# Designing a minibinder for a DNA methyltransferase

The target was methylated-DNA--[protein]-cysteine S-methyltransferase from Pseudomonadota.

Target sequence: MSPLGALSVGSTARGLCHVGFGGAADLRKEVLKVRPRAVIVEDGDRARACLKEILALLEDPRRPYEGPLDILGTGFQTAVWTALRDIPAGERRTYSDLARHVGAPTAVRAVAGACAANRLAVVIPCHRVVRSTGDISGYRWGRSVKAALLAREAR

Starting binder: DDDDDDDDDDDDDRIVLYPMLTWKARRVGPNDKDVVVYKVSVDGAKGKIRVRTDLSPDEIIALAARRFLELLDRLDEEERRRR

Structure prediction before any mutation:
Amino acid sequence: MSPLGALSVGSTARGLCHVGFGGAADLRKEVLKVRPRAVIVEDGDRARACLKEILALLEDPRRPYEGPLDILGTGFQTAVWTALRDIPAGERRTYSDLARHVGAPTAVRAVAGACAANRLAVVIPCHRVVRSTGDISGYRWGRSVKAALLAREAR
Amino acid sequence: DDDDDDDDDDDDDRIVLYPMLTWKARRVGPNDKDVVVYKVSVDGAKGKIRVRTDLSPDEIIALAARRFLELLDRLDEEERRRR
């Protein structure tokens, strides 16, 4: 798929809660799945501010993201997502590496599931986790996007 | 129905989610052999990205990100001038 497809972002007053390579309809559906009582409002100024930060990360993946996050998940998901943020651009981990890191070395499938449940593309860099064989595996937003992100970060 | 999650709606989730601007780039016309032109738009700002046909997807992502940043900066400047 073209890497120039749609990009959408969403935030609450507490912080960034959604980044996806998809359109506004996908954003609304995904947000309401986890926040069924959320009131979705369009705010051009806030949207532009959020988009600028994500675009800066796409341009320079080594740039730190230091904005606040508002992420809902289980304790296990949160542990996995926190571990993901420690993987530097240009580096990769295996799903097994990540399972060991979060203290659940036999839970490789559960780790992969938590990676697939990530709602913050780029900012939580689940694209940096691959299979031990070197196969880049799947990506919630498509393998072609994952491959492009990894190639960008290799240089 | 108990699928409704009422417990927190008076606190954190009173804060509105912003369905963010989608940005798109679509290929327009392949008449040039050396260059592909993508039309891009975000929140009323429009522009074009001229991409050499030999660029890889990762190079295109970086170029697009830079062009969108320029468009967003222009929108912010226009907003400031309107006060």

Every structure and change in binding was computed, and none was checked by experiment.

## 1. A65V

We began with A65V in the binder's helix, where alanine touched target L55, L58 and E59. With A65V, the binder was expected to bind about as tightly, so the starting design remained the parent. Valine met the same residues, apparently gaining nothing from its bulk.

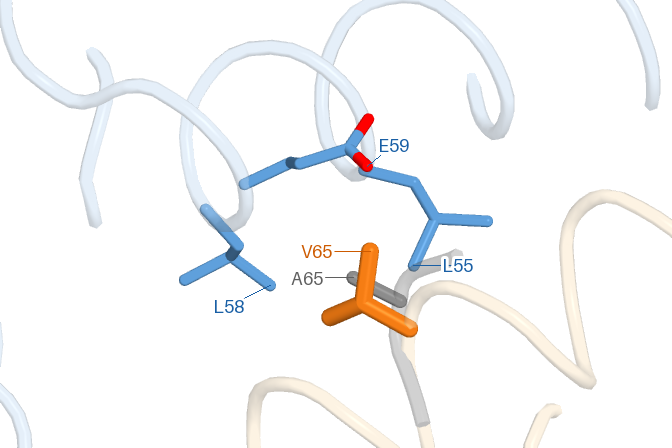
A65V beside target L55, L58 and E59, with the old side chain gray, the new one orange and target residues blue. Throughout, dashed lines are the polar contacts of just the one model drawn; only those that persist from model to model count as bonds in the text.

## 2. D13E/A25K/Y38E/L72V

Binder D13 grazed target A38, A25 and Y38 touched target L4, and L72 lay against target R48, L51 and K52. This form was predicted to grip less tightly than the parent. It could not be placed reliably; charges beside the greasy target L4 may have hurt.

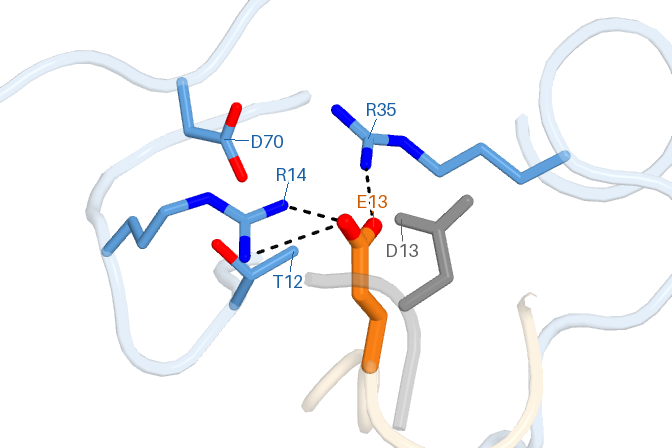
D13E with target T12, R14, R35 and D70.

## 3. A25Q/L72F

Binder A25, on the second strand, faced target L4, while helical L72 faced target R48, L51 and K52. Carrying A25Q/L72F, the modelled complex appeared less stable than the parent's. Its geometry was uncertain, but either larger side chain might have crowded the interface.

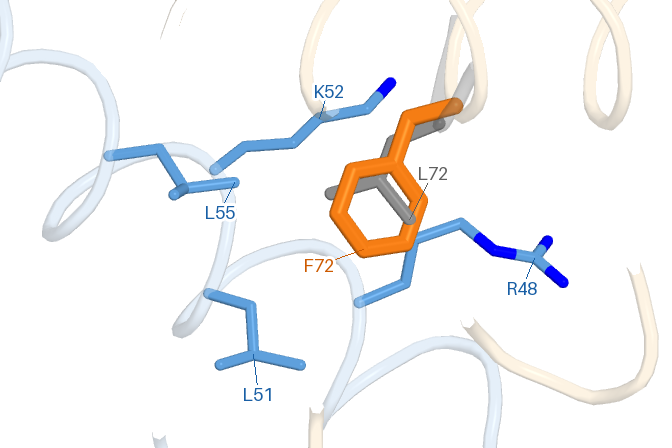
L72F with target R48, L51, K52 and L55.

## 4. D6T/L17N/M20R/A65F

Binder L17 touched target I40 and paired backbones with target V41. Binder A65 met target L55, L58 and E59, while D6 and M20 made little or no contact. With these substitutions, the binder was expected to bind less tightly. No dependable structure emerged, though a polar residue at 17 plausibly weakened hydrophobic packing.

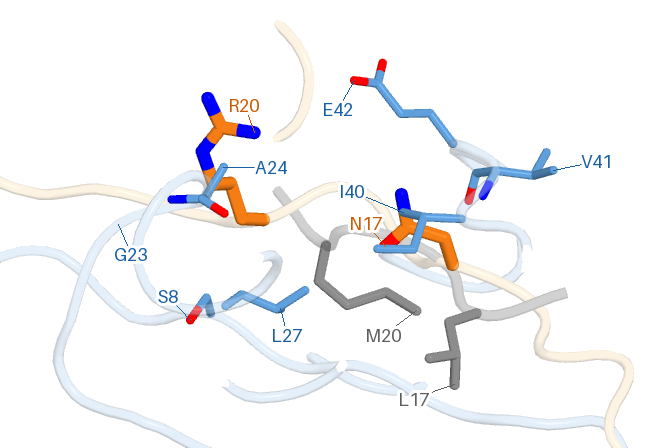
L17N/M20R laid onto the parent's pose, with target S8, G23, A24, L27, I40, V41 and E42.

## 5. D12T/D43V/A64L/D76W

Binder D12 formed a salt bridge with target R14, D43 with target R48, and D76 with target R48 and K52; A64 brushed target L4. This form was predicted to grip less tightly. Its placement was unresolved, but removing acids from beside basic residues was a likely cost.

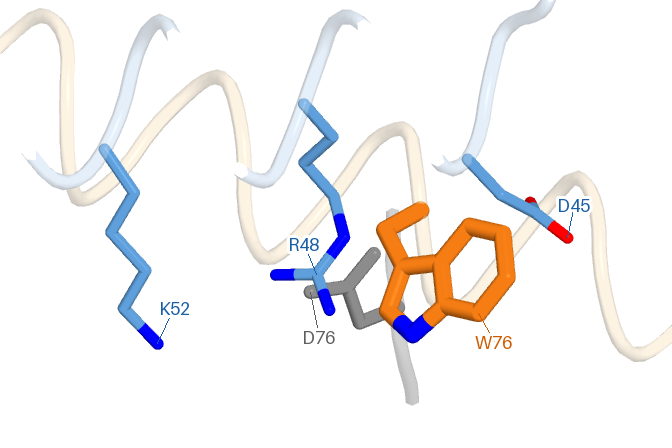
D76W with target D45, R48 and K52.

## 6. L17M

On the binder's first strand, L17 rested on target I40. Carrying L17M, the modelled complex appeared about as stable, and the parent stayed. Methionine kept that contact and the backbone bond to target V41, and also reached A24, L27, R28 and E42. Those extra contacts did not explain the tie.

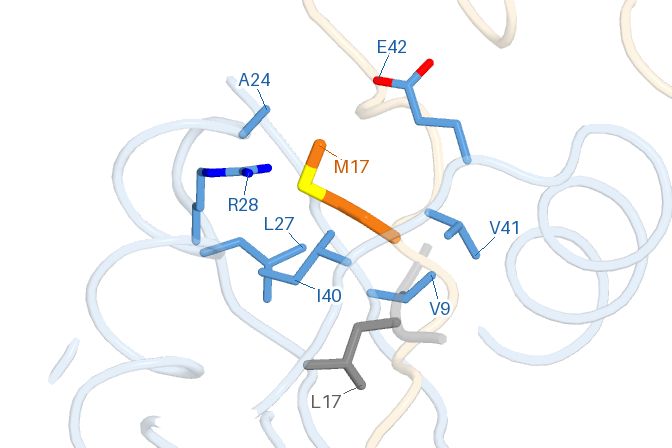
L17M, with the parent laid onto the new pose, beside target V9, A24, L27, R28, I40, V41 and E42.

## 7. M20S/W23Y/L72D/D73E

Binder M20 skimmed target S8 and A47, W23 covered target L4 and L7, L72 met target R48, L51 and K52, and D73 paired with that lysine. With these substitutions, the binder was expected to bind far less tightly. No trustworthy arrangement emerged; aspartate against the hydrophobic target L51 was one suspect.

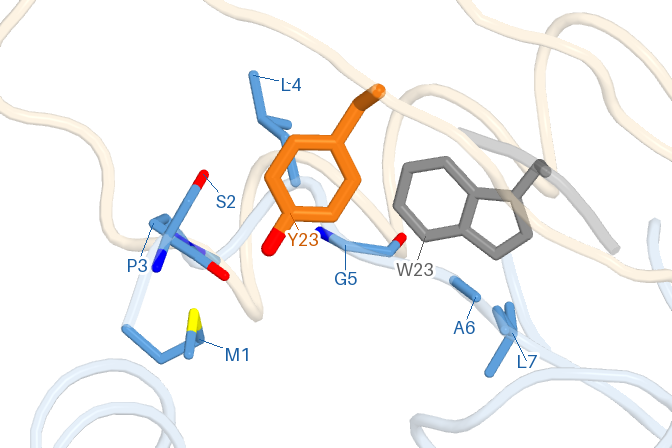
W23Y laid onto the parent's pose, with target M1 through L7.

## 8. V16N/I61L

Binder V16, on the first strand, touched target V41, and helical I61 touched target P3, L58 and A148. The V16N/I61L form was predicted to grip more tightly and became the parent. N16 still met V41, while L61 lost P3, so the contacts offered no clear reason.

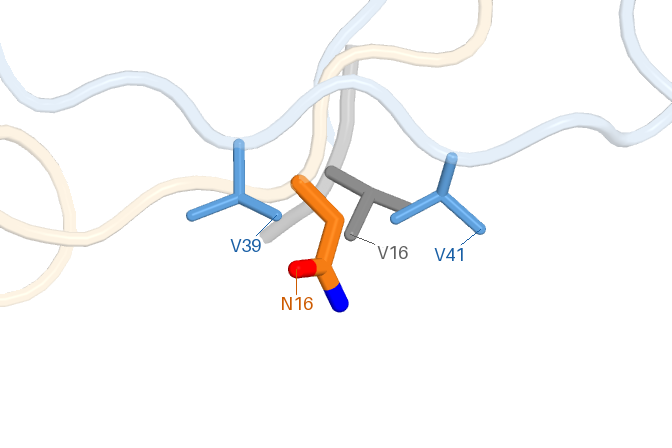
V16N with target V39 and V41.

## 9. D12N/K24E/Y38R/D76N

Binder D12 paired with target R14, and D76 with target R48 and K52; K24 grazed target G5, and Y38 touched target L4. Carrying these substitutions, the modelled complex appeared far less stable than the parent's. Its contacts were uncertain, but neutralizing the acids presumably sacrificed their salt bridges.

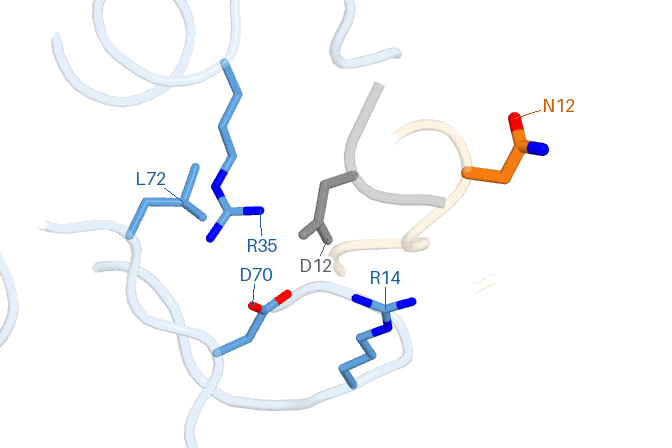
D12N laid onto the parent's pose, with target R14, R35, D70 and L72.

## 10. N16E/M20P/P57A/D76E

Binder N16 touched target V41, M20 brushed target V9 and A24, P57 met target P3, and D76 bridged to target R48 and K52. With these substitutions, the binder was expected to bind more tightly, and all were carried forward.

E16 paired backbones with target S11, formed a salt bridge with R46, and hydrogen-bonded to the backbone of D45, R46 and A47. Those residues begin a target helix, where exposed amides welcome a carboxylate. Binder P20 settled against target S8, A24 and L27, while A57 and E76 kept their partners. Helix capping was an attractive explanation, though no substitution was isolated.

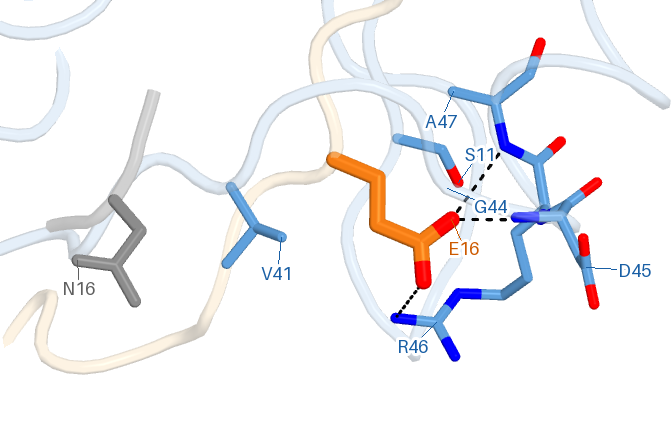
N16E, with the earlier binder laid onto the new pose, beside target S11, V41 and G44 through A47.

## 11. I15V/Y18S

Binder I15 touched target V31, R35 and A38, while Y18 lay against target D43, A47, R48 and L51. The I15V/Y18S form was predicted to grip about as tightly and was not kept. V15 lost R35 and A38. S18 exchanged a hydrogen bond to target R48 for one to the V9 backbone, perhaps offsetting the lost packing.

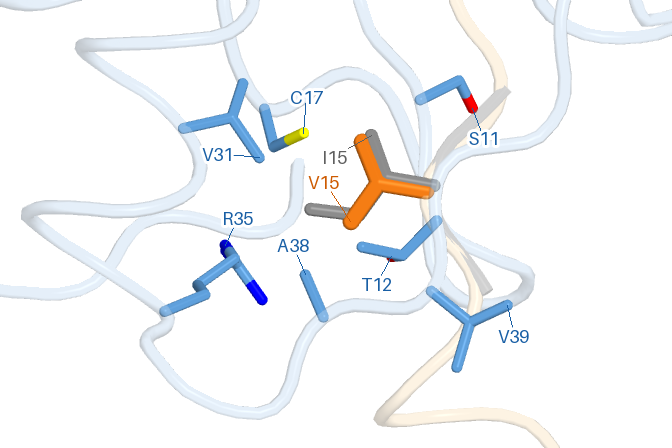
I15V with target S11, T12, C17, V31, R35, A38 and V39.

## 12. L21A

On the binder's second strand, L21 pressed against target L7, L51 and L55. Carrying L21A, the modelled complex appeared far more stable, giving us a new parent. Alanine surrendered that packing but kept the backbone bond to L7, while binder T22, K24 and D58 gained contacts with target A6, L4 and A148, respectively. The smaller side chain probably let the strand seat better.

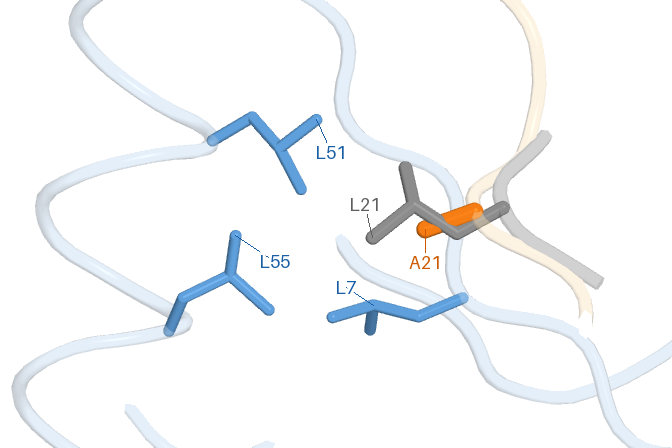
L21A with target L7, L51 and L55.

## 13. D8N/E16S/P20Q/A25P

Binder D8 had no lasting partner, E16 capped the target helix at R46, P20 touched target A24, and A25 paired backbones with target P3. With these substitutions, the binder was expected to bind far less tightly. S16 hydrogen-bonded to target D43 and R46 but lost the cap and salt bridge, and Q20 reached target G23. P25, lacking an amide hydrogen, lost P3. Either loss could have mattered.

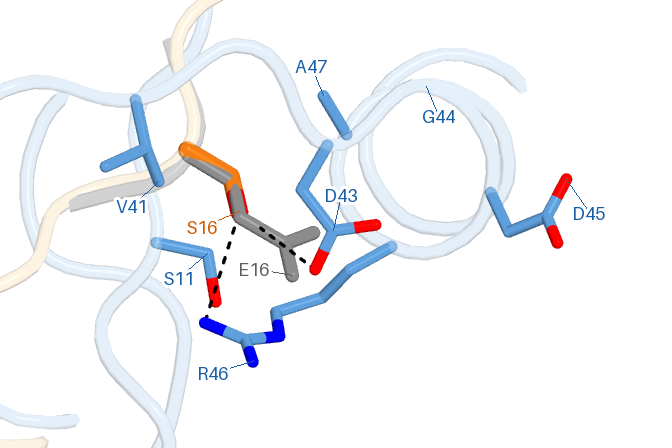
E16S with target S11, V41 and D43 through A47.

## 14. D13N/L69R

Binder D13 formed salt bridges with target R14 and R35, and L69 leaned on target K52 and L55. The D13N/L69R form was predicted to grip far less tightly. N13 only grazed target V39, while R69 traded K52 for a salt bridge with target E59. Both substitutions may have contributed.

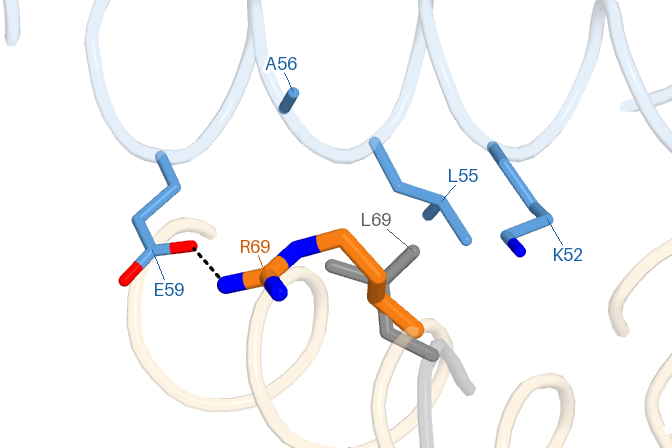
L69R with target K52, L55, A56 and E59.

## 15. I15V/D43A/L69R/E79D

Binder I15 touched target R35 and A38, L69 touched target K52 and L55, and D43 and E79 paired with target R48. Carrying these substitutions, the modelled complex appeared about as stable, and the parent stayed. V15 met target V31, R69 paired with target E59, and positions 43 and 79 disengaged. New backbone bonds from binder L17, or relief of repulsion between binder D43 and target D43, may have balanced the losses.

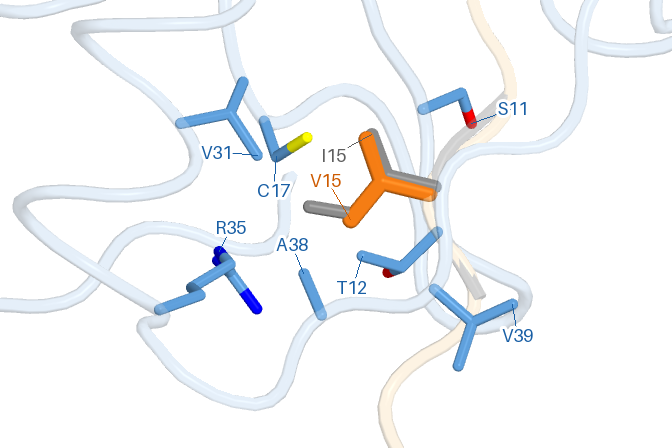
I15V with target S11, T12, C17, V31, R35, A38 and V39.

## 16. D58E/L72M

Binder D58 touched target A148, A151 and R152 and bridged to R155; binder L72 met target R48, L51 and K52. With D58E/L72M, the binder was expected to bind far less tightly. Both replacements kept their packing partners, but the R155 salt bridge vanished. Acid length may have mattered, although methionine's share was unknown.

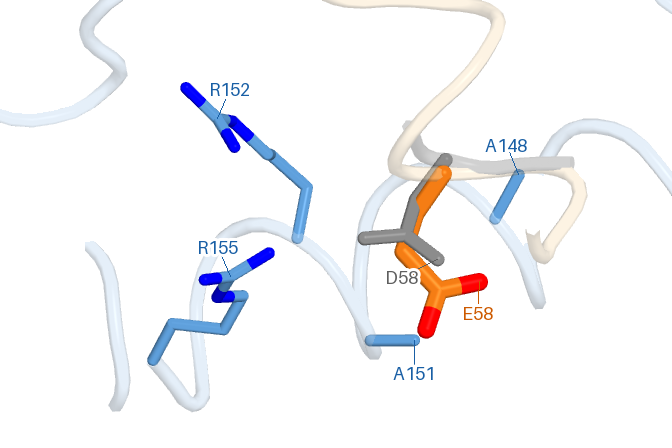
D58E with target A148, A151, R152 and R155.

## 17. A21G/K24G/D58Y/L69Q

Binder A21 and K24 met target L7 and L4, respectively, D58 paired with target R155, and L69 touched target K52 and L55. This form was predicted to grip far less tightly. It found no convincing placement; glycines may have loosened the strand, and tyrosine could not supply the salt bridge.

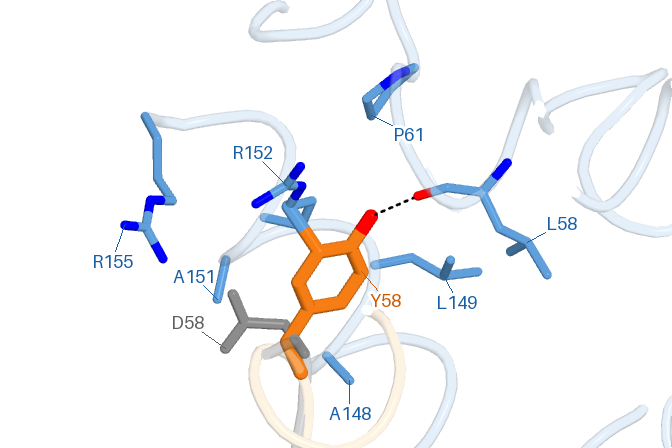
D58Y with target L58, P61, A148, L149, A151, R152 and R155.

## 18. L69R

Here L69R stood alone, replacing the leucine against target K52 and L55. Carrying L69R, the modelled complex appeared less stable than the parent's. Arginine touched target L55 and A56 and paired with E59, but left K52. The salt bridge apparently did not repay the lost packing, a cost that the accompanying substitutions may have offset in mutant 15.

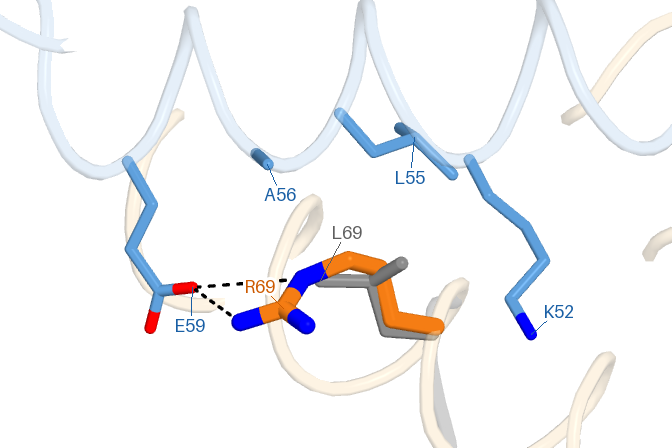
L69R with target K52, L55, A56 and E59.

## What the predictions favored

The best design was mutant 12, carrying V16E/M20P/L21A/P57A/I61L/D76E relative to the start, and it was predicted to bind far more tightly than that design.

Final binder: DDDDDDDDDDDDDRIELYPPATWKARRVGPNDKDVVVYKVSVDGAKGKIRVRTDLSADEILALAARRFLELLDRLEEEERRRR

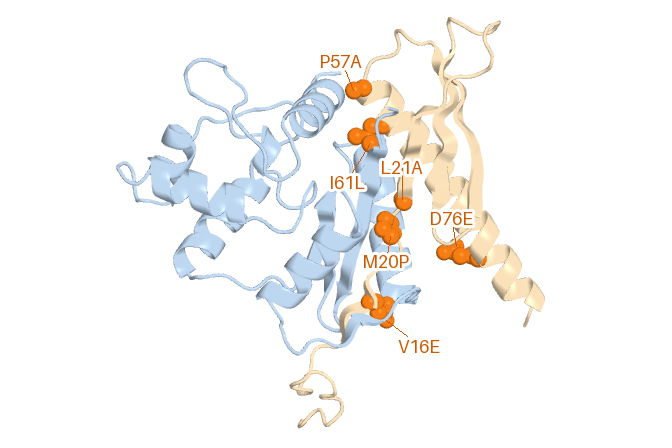
The final complex, with the target pale blue, the binder pale orange and side chains that differ from the start as orange spheres.

The predictions favored backbone pairing along binder positions 13 to 25, with target V39 and V41 and with the target stretch from P3 to S11. Alanine over leucine at 21 was the clearest single gain. Glutamate at 16 suited the start of a target helix, and 17 accepted leucine or methionine.

On the binder's helix, they favored hydrophobic residues at 61, 65, 68, 69 and 72 against target L51, L55 and L58. Around that core, binder acids met target bases: D13 with R14 and R35, D58 with R155, D73 and E76 with K52, and E79 with R48.

They disfavored arginine alone at 69. On the less certain evidence of combined substitutions, they also argued against replacing L72, removing the acids at 13, 16, 58 or 76, and putting glycine or proline into the second strand.